Mutating a minibinder against a Bradyrhizobium DUF4440 domain-containing protein

Target sequence: MTQLPLANTGTVRFFRAWLDTFSGYVREVDYASARPLFHPDVLAFGTHNDVIPGLDQWVTTQWDNVWPKTTDFRFVLDQISVLASADGTMATVIAPWTSTGYHLDGSAFPRPGRATMIFSRNGNGWLCVHSHMSLNRGVPQASHADRPVKAW

Starting binder: VDDDDDLDLEDLISLIRAILANGDKSGAEIANLPILIRALKREGGDDDADFAEALLERLMDSNR

Predicted structure:
Amino acid sequence: MTQLPLANTGTVRFFRAWLDTFSGYVREVDYASARPLFHPDVLAFGTHNDVIPGLDQWVTTQWDNVWPKTTDFRFVLDQISVLASADGTMATVIAPWTSTGYHLDGSAFPRPGRATMIFSRNGNGWLCVHSHMSLNRGVPQASHADRPVKAW
Amino acid sequence: VDDDDDLDLEDLISLIRAILANGDKSGAEIANLPILIRALKREGGDDDADFAEALLERLMDSNR
């Protein structure tokens, strides 16, 4: 029986910092800061669409429908798991997250979910090449806050 | 048993220095520098946090 290819402690700490940083950009609706974390051809899907090829399309079809319309997006950093390929060129991050959604009448509701994110190594750095975000079962899809986007 | 924390901080510092020393940084390395510097700020002591803050400011200036 082969054990899971768990990443070493240093790699796990890096991805905790990555997730913490990225969640801050989500809370600030800061697209300009978040975009460089992803490969331009990233393959993504989330809470609003099927598989989306490319960062620009992912922004217009998913980020626009979630980031300005929710608050308090945070990963549950002490519950993440990180898998790494034997050659250290790929990593998979599995992370639960929380956020706050809003009904049409402005009342708040908990909006938790989970993420699977896959990273490819390039030199001494990592870029996210796949992101799968899904809501926990029974969480309402739509959210109706309206916060400004930092596109630049 | 207690070496993990020391080795992790040294690993962060070594990685930041390796990337900063690379004259031909990849896009991934550039995108990751703020994350590494923030991790140093989070995981280190007061001196490490001050160093990380100064590094982040210099990085933002040099990469305009």

All structures and binding outcomes here are computed predictions, not laboratory measurements.

How should the binder mutant I19→Y rank against the starting design?

Prediction: Below it. I19, in the first helix, rests against target N124. With tyrosine, the binder cannot be placed reliably, perhaps because the ring is too bulky.

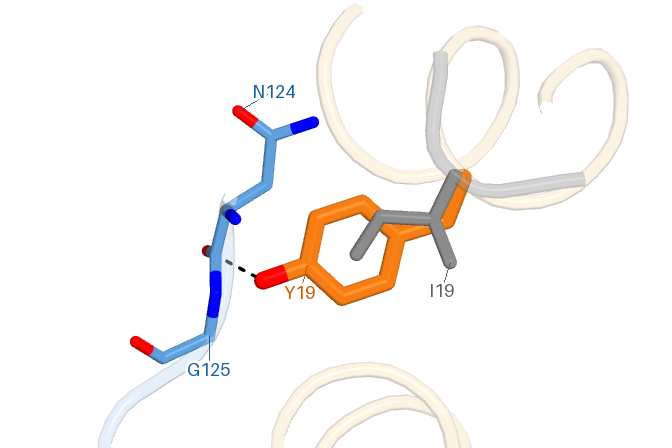
I19→Y near target N124 and G125, with the old side chain gray, the new one orange and target residues blue. The close-ups each come from a single predicted structure, whose polar contacts are dashed; some don't hold up in repeat predictions, and the text doesn't count them.

Is I35→R a tighter or a looser binder than the starting design?

Prediction: Much looser. I35, in the second helix, sits against target F14, A17, W18 and T21. Arginine leaves the binding mode uncertain, probably because this largely nonpolar patch cannot accommodate a long, charged side chain.

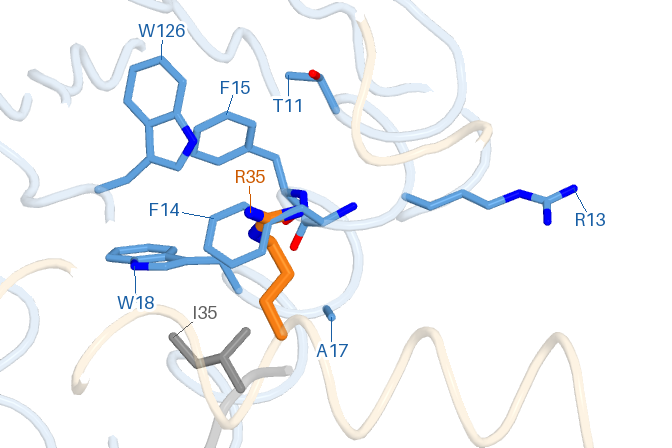
I35→R overlaid on the earlier pose, with target F14, A17 and W18.

Does S26→D push affinity up or down?

Prediction: Neither, it seems. The loop serine hydrogen-bonds to the backbone of target N122, and aspartate also bonds to N122, apparently an even trade. The starting sequence remains the working design.

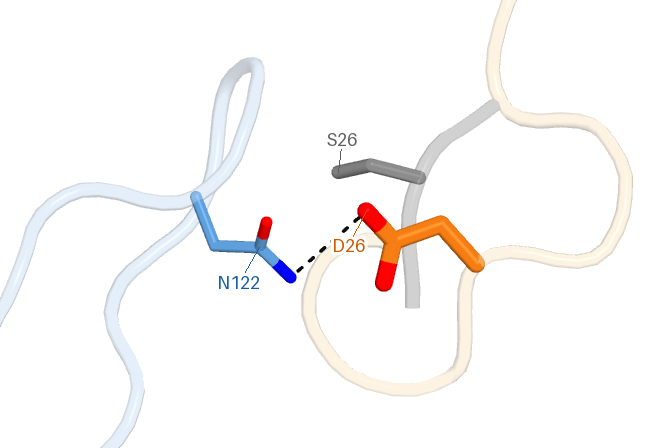
S26→D beside target N122.

Where does a mutant combining D4→L, A28→S and L36→Q rank against the working design?

Prediction: Above it. Binder residue 4, in the opening loop, goes from brushing target R13 to brushing R121 and N124. In the second helix, residue 28 trades packing against target N122, G125 and L127 for a hydrogen bond to N122. Q36 keeps leucine's contact with target F14 and adds a bond to the N124 backbone.

The binder also repositions, and its R38 gains a salt bridge to target D20. The new polar contacts may help, but no single mutation can be credited. All three enter the working design.

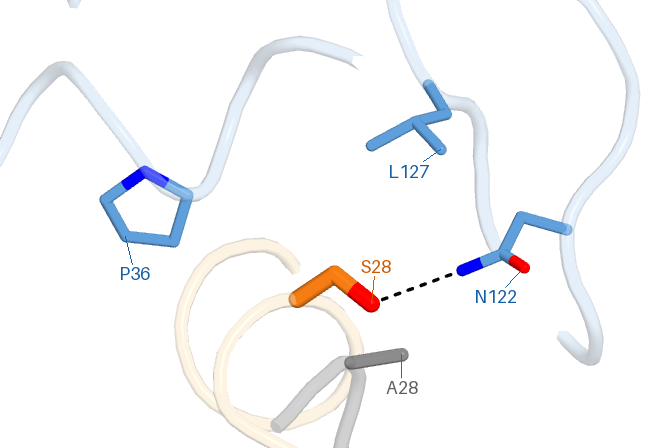
A28→S with target P36, N122 and L127, the old binder overlaid on the new pose.

Does A31→P bind more tightly or more loosely than this new working design?

Prediction: Neither; affinity is about the same. Both residues lie against target P36, so a small nonpolar side chain seems sufficient here. Contacts elsewhere rearrange without net benefit, and alanine stays.

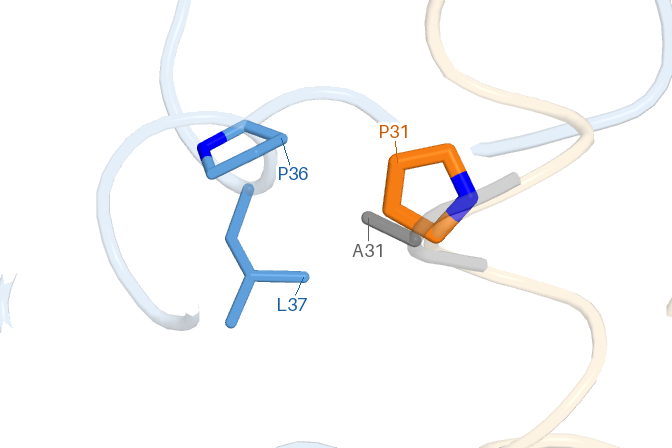
A31→P beside target P36 and L37.

Which way does N32→S move affinity?

Prediction: Down. N32, in the second helix, touches target G125 and hydrogen-bonds to the W126 backbone. Serine holds no lasting contact, and the binder shifts. It is probably too short to replace the amide.

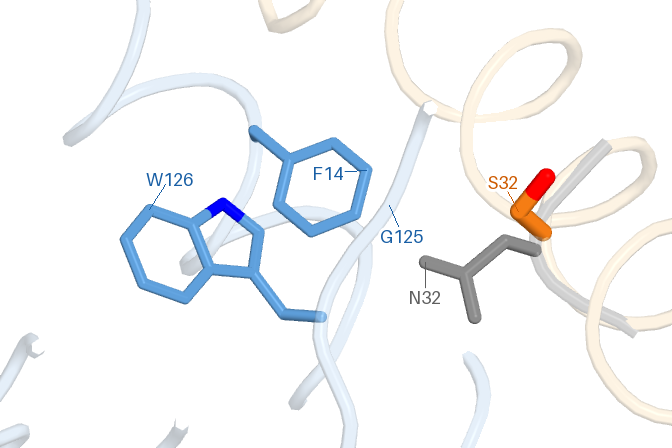
N32→S with target F14, G125 and W126.

How should I35→V rank against the working design?

Prediction: Above it. Valine, one carbon smaller, still meets target F14, A17, W18 and T21. The binder settles differently, with its L4 reaching target R121 and its D5 bonding to T11. A more compact nonpolar group may allow better seating. V35 joins the working design.

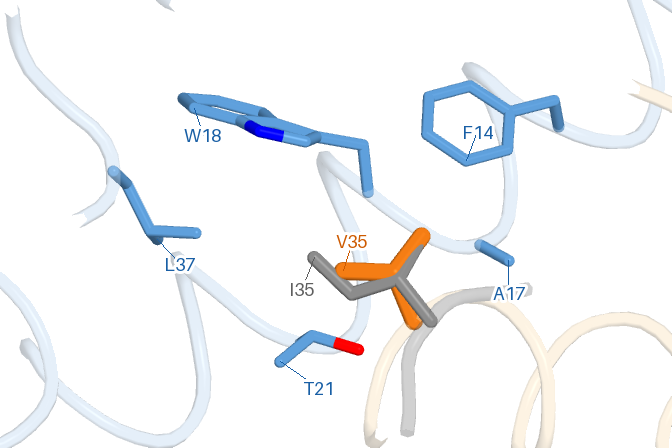
I35→V with target F14, A17, W18 and T21.

Is E43→D a tighter or a looser binder?

Prediction: Much looser. E43, in the second helix, lies against target R13 and forms a salt bridge with it. Aspartate keeps the charge but loses both interactions, suggesting that glutamate's extra reach matters.

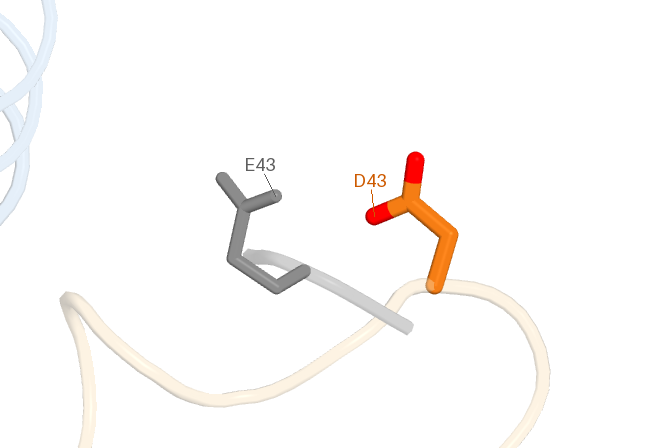
E43→D, the old binder overlaid on the new pose, with no target residue near enough to draw.

Does D5→T raise or lower affinity?

Prediction: It lowers it sharply. In the working design, loop residue D5 hydrogen-bonds to target T11 and W126, touches F14 and forms a salt bridge with R121. Neutral threonine sustains none of this, and the binder's D6 loses its bridge to target R13. The carboxylate probably helps anchor the loop.

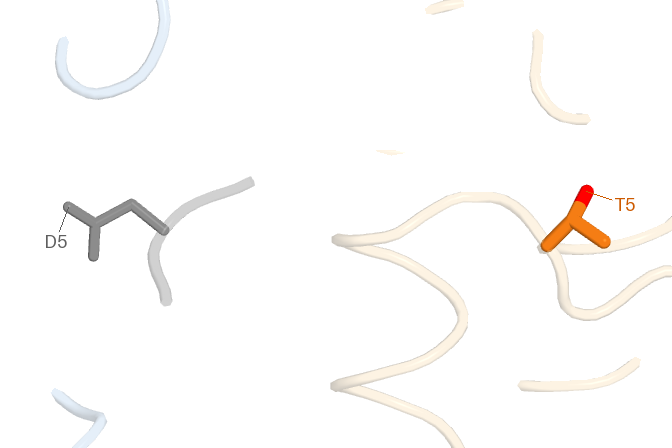
D5→T, the old binder overlaid on the new pose, with no target residue near enough to draw.

Where does the combination D5→W, N32→D and E43→M rank?

Prediction: Far below the working design. The original residues supply salt bridges to target R121 and R13 and a hydrogen bond to the W126 backbone. The mutant has no dependable binding mode. Losing two acids and an amide could explain this, but their effects cannot be separated.

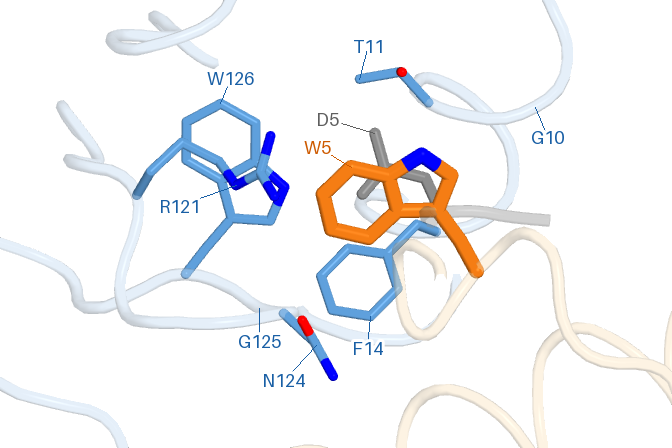
D5→W with target T11, F14, R121 and W126.

Does V35→E tighten or loosen binding?

Prediction: It loosens it greatly. Valine's fit against target F14, A17, W18 and T21 gives way to an uncertain placement of the whole binder. Together with the arginine mutant, this suggests that the patch disfavors charge of either sign.

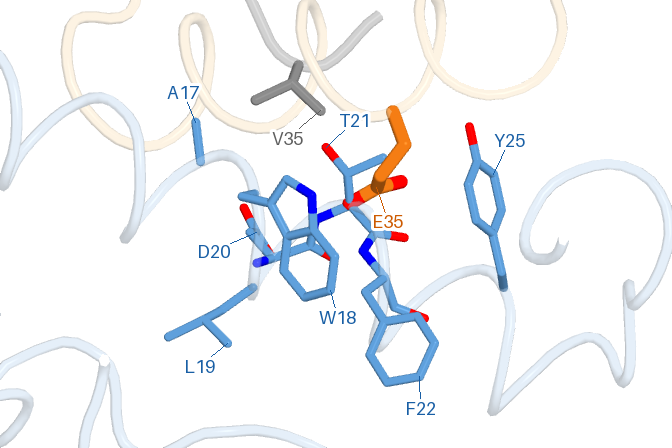
V35→E overlaid on the earlier pose, with target A17, W18 and T21.

Do D6→S, V35→T and R42→Q together push affinity up or down?

Prediction: Far down. Loop residue 6 loses its contact with target G10 and its salt bridge to R13. T35 still meets target F14, A17 and W18, but not T21. Residue 42, in the second helix, gives up target A17 and a salt bridge to D20, and only grazes R13. Lost charge pairs and a hydroxyl in the nonpolar patch may all contribute.

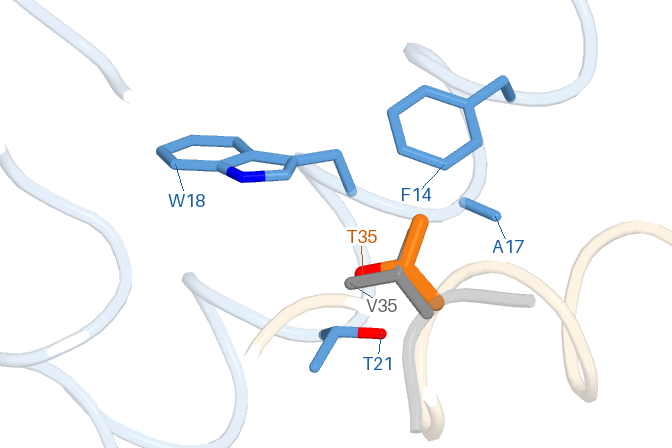
V35→T with target F14, A17, W18 and T21.

How should G27→P rank against the working design?

Prediction: Above it. Both residues only skim target P36, so the contacts do not explain the gain. Proline may stiffen the start of the second helix, where glycine is flexible. P27 is carried forward.

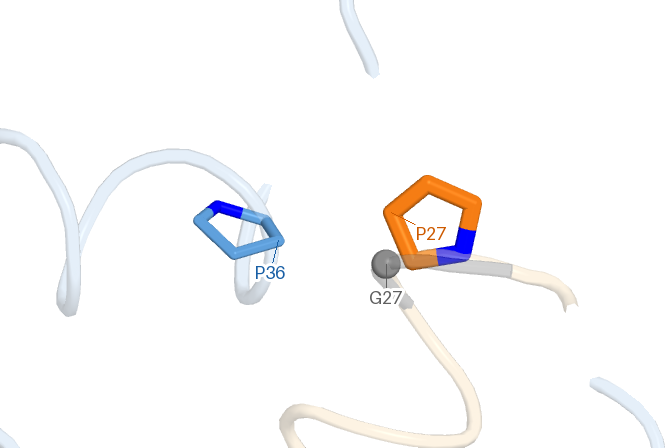
G27→P near target P36.

Is D6→L a tighter or a looser binder?

Prediction: Looser. Leucine keeps the contact with target G10 and lies against R13 and F14, but cannot form aspartate's salt bridge to R13. The added nonpolar contact apparently does not repay that loss.

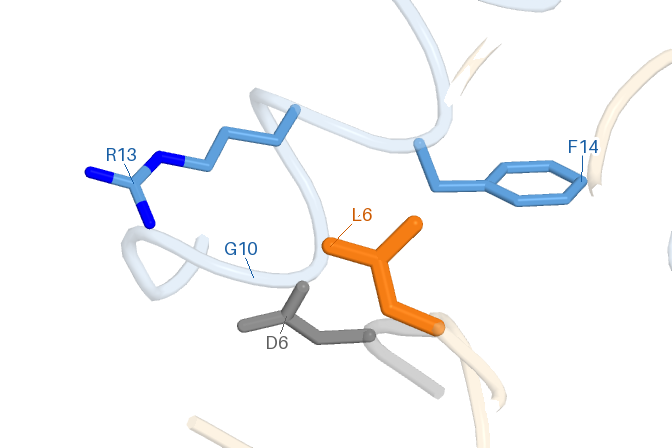
D6→L with target G10, R13 and F14.

Which way do V1→S, D5→A and D6→L together move affinity?

Prediction: Down. Binder residue 1 has no stable target contact in either form. A5 only brushes target T11 and F14, giving up aspartate's hydrogen bonds and its bridge to R121. L6 touches target R13 and F14 without a salt bridge. D6→L is unfavorable alone, so alanine's share is unclear. The drop is milder than with D5→T, so the cost of losing D5 may depend on its replacement and neighbors.

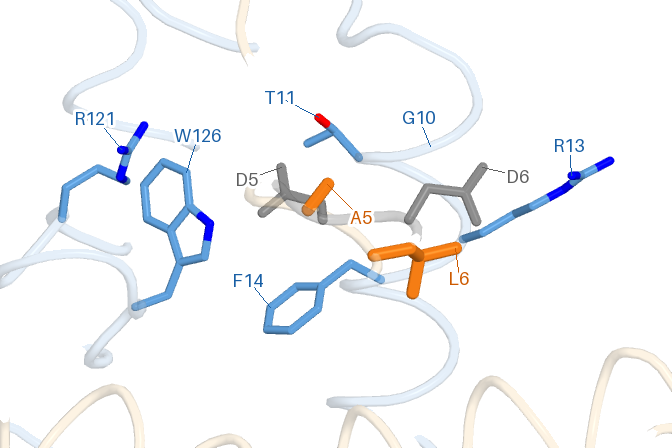
D5→A and D6→L with target T11, R13, F14 and R121.

Where does L9→I rank against the working design?

Prediction: Below it. Neither residue makes sustained contact with the target, so the interface offers no explanation. Isoleucine branches close to the backbone and may suit the binder's first helix less well.

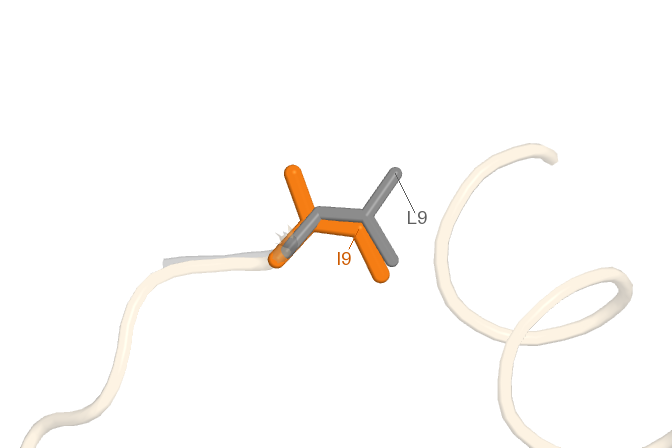
L9→I, with no target residue near enough to draw.

Does N32→I bind more tightly or more loosely?

Prediction: Much more loosely. Isoleucine touches target F14 but cannot make asparagine's hydrogen bond to the W126 backbone, and the binder's D5 also loses its bond to W126. As with serine, the result suggests that this site needs a polar group with enough reach.

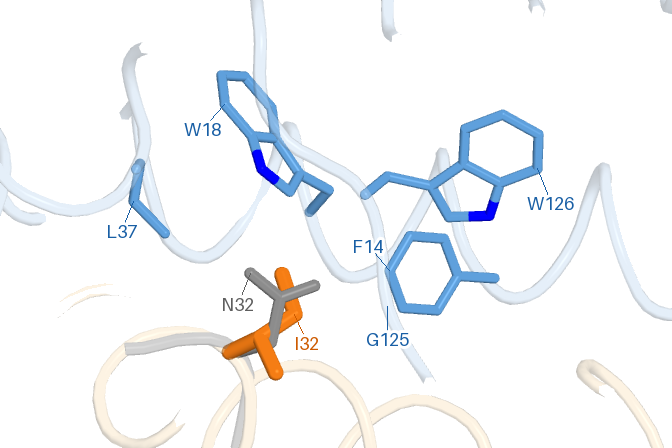
N32→I with target F14, G125 and W126.

The best design overall carries D4→L, G27→P, A28→S, I35→V and L36→Q. It is predicted to bind far better than the starting design, and its interface is modelled with confidence.

Final binder: VDDLDDLDLEDLISLIRAILANGDKSPSEIANLPVQIRALKREGGDDDADFAEALLERLMDSNR

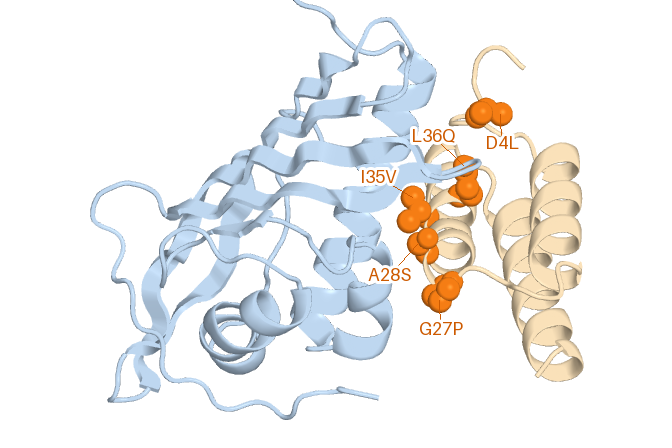
The final complex, with the target pale blue, the binder pale orange and the side chains that differ from the start as orange spheres.

For this target, the predictions favor a compact nonpolar side chain at binder position 35, against target F14, A17, W18 and T21, with valine ahead of isoleucine. Around it they favor polar groups of the right length: N32 for the target's W126 backbone, D5 for its T11, W126 and R121, and D6 and E43 for its R13. Binder R42 pairs with target D20, and binder S28 and Q36 meet target N122 and F14, though none of these was changed alone. Proline is favored at binder position 27, and either alanine or proline serves at 31.

The predictions argue against charge at binder position 35, tyrosine at 19, replacing the amide at 32 or the acids at 5 and 6, and even the seemingly mild swaps E43→D and L9→I.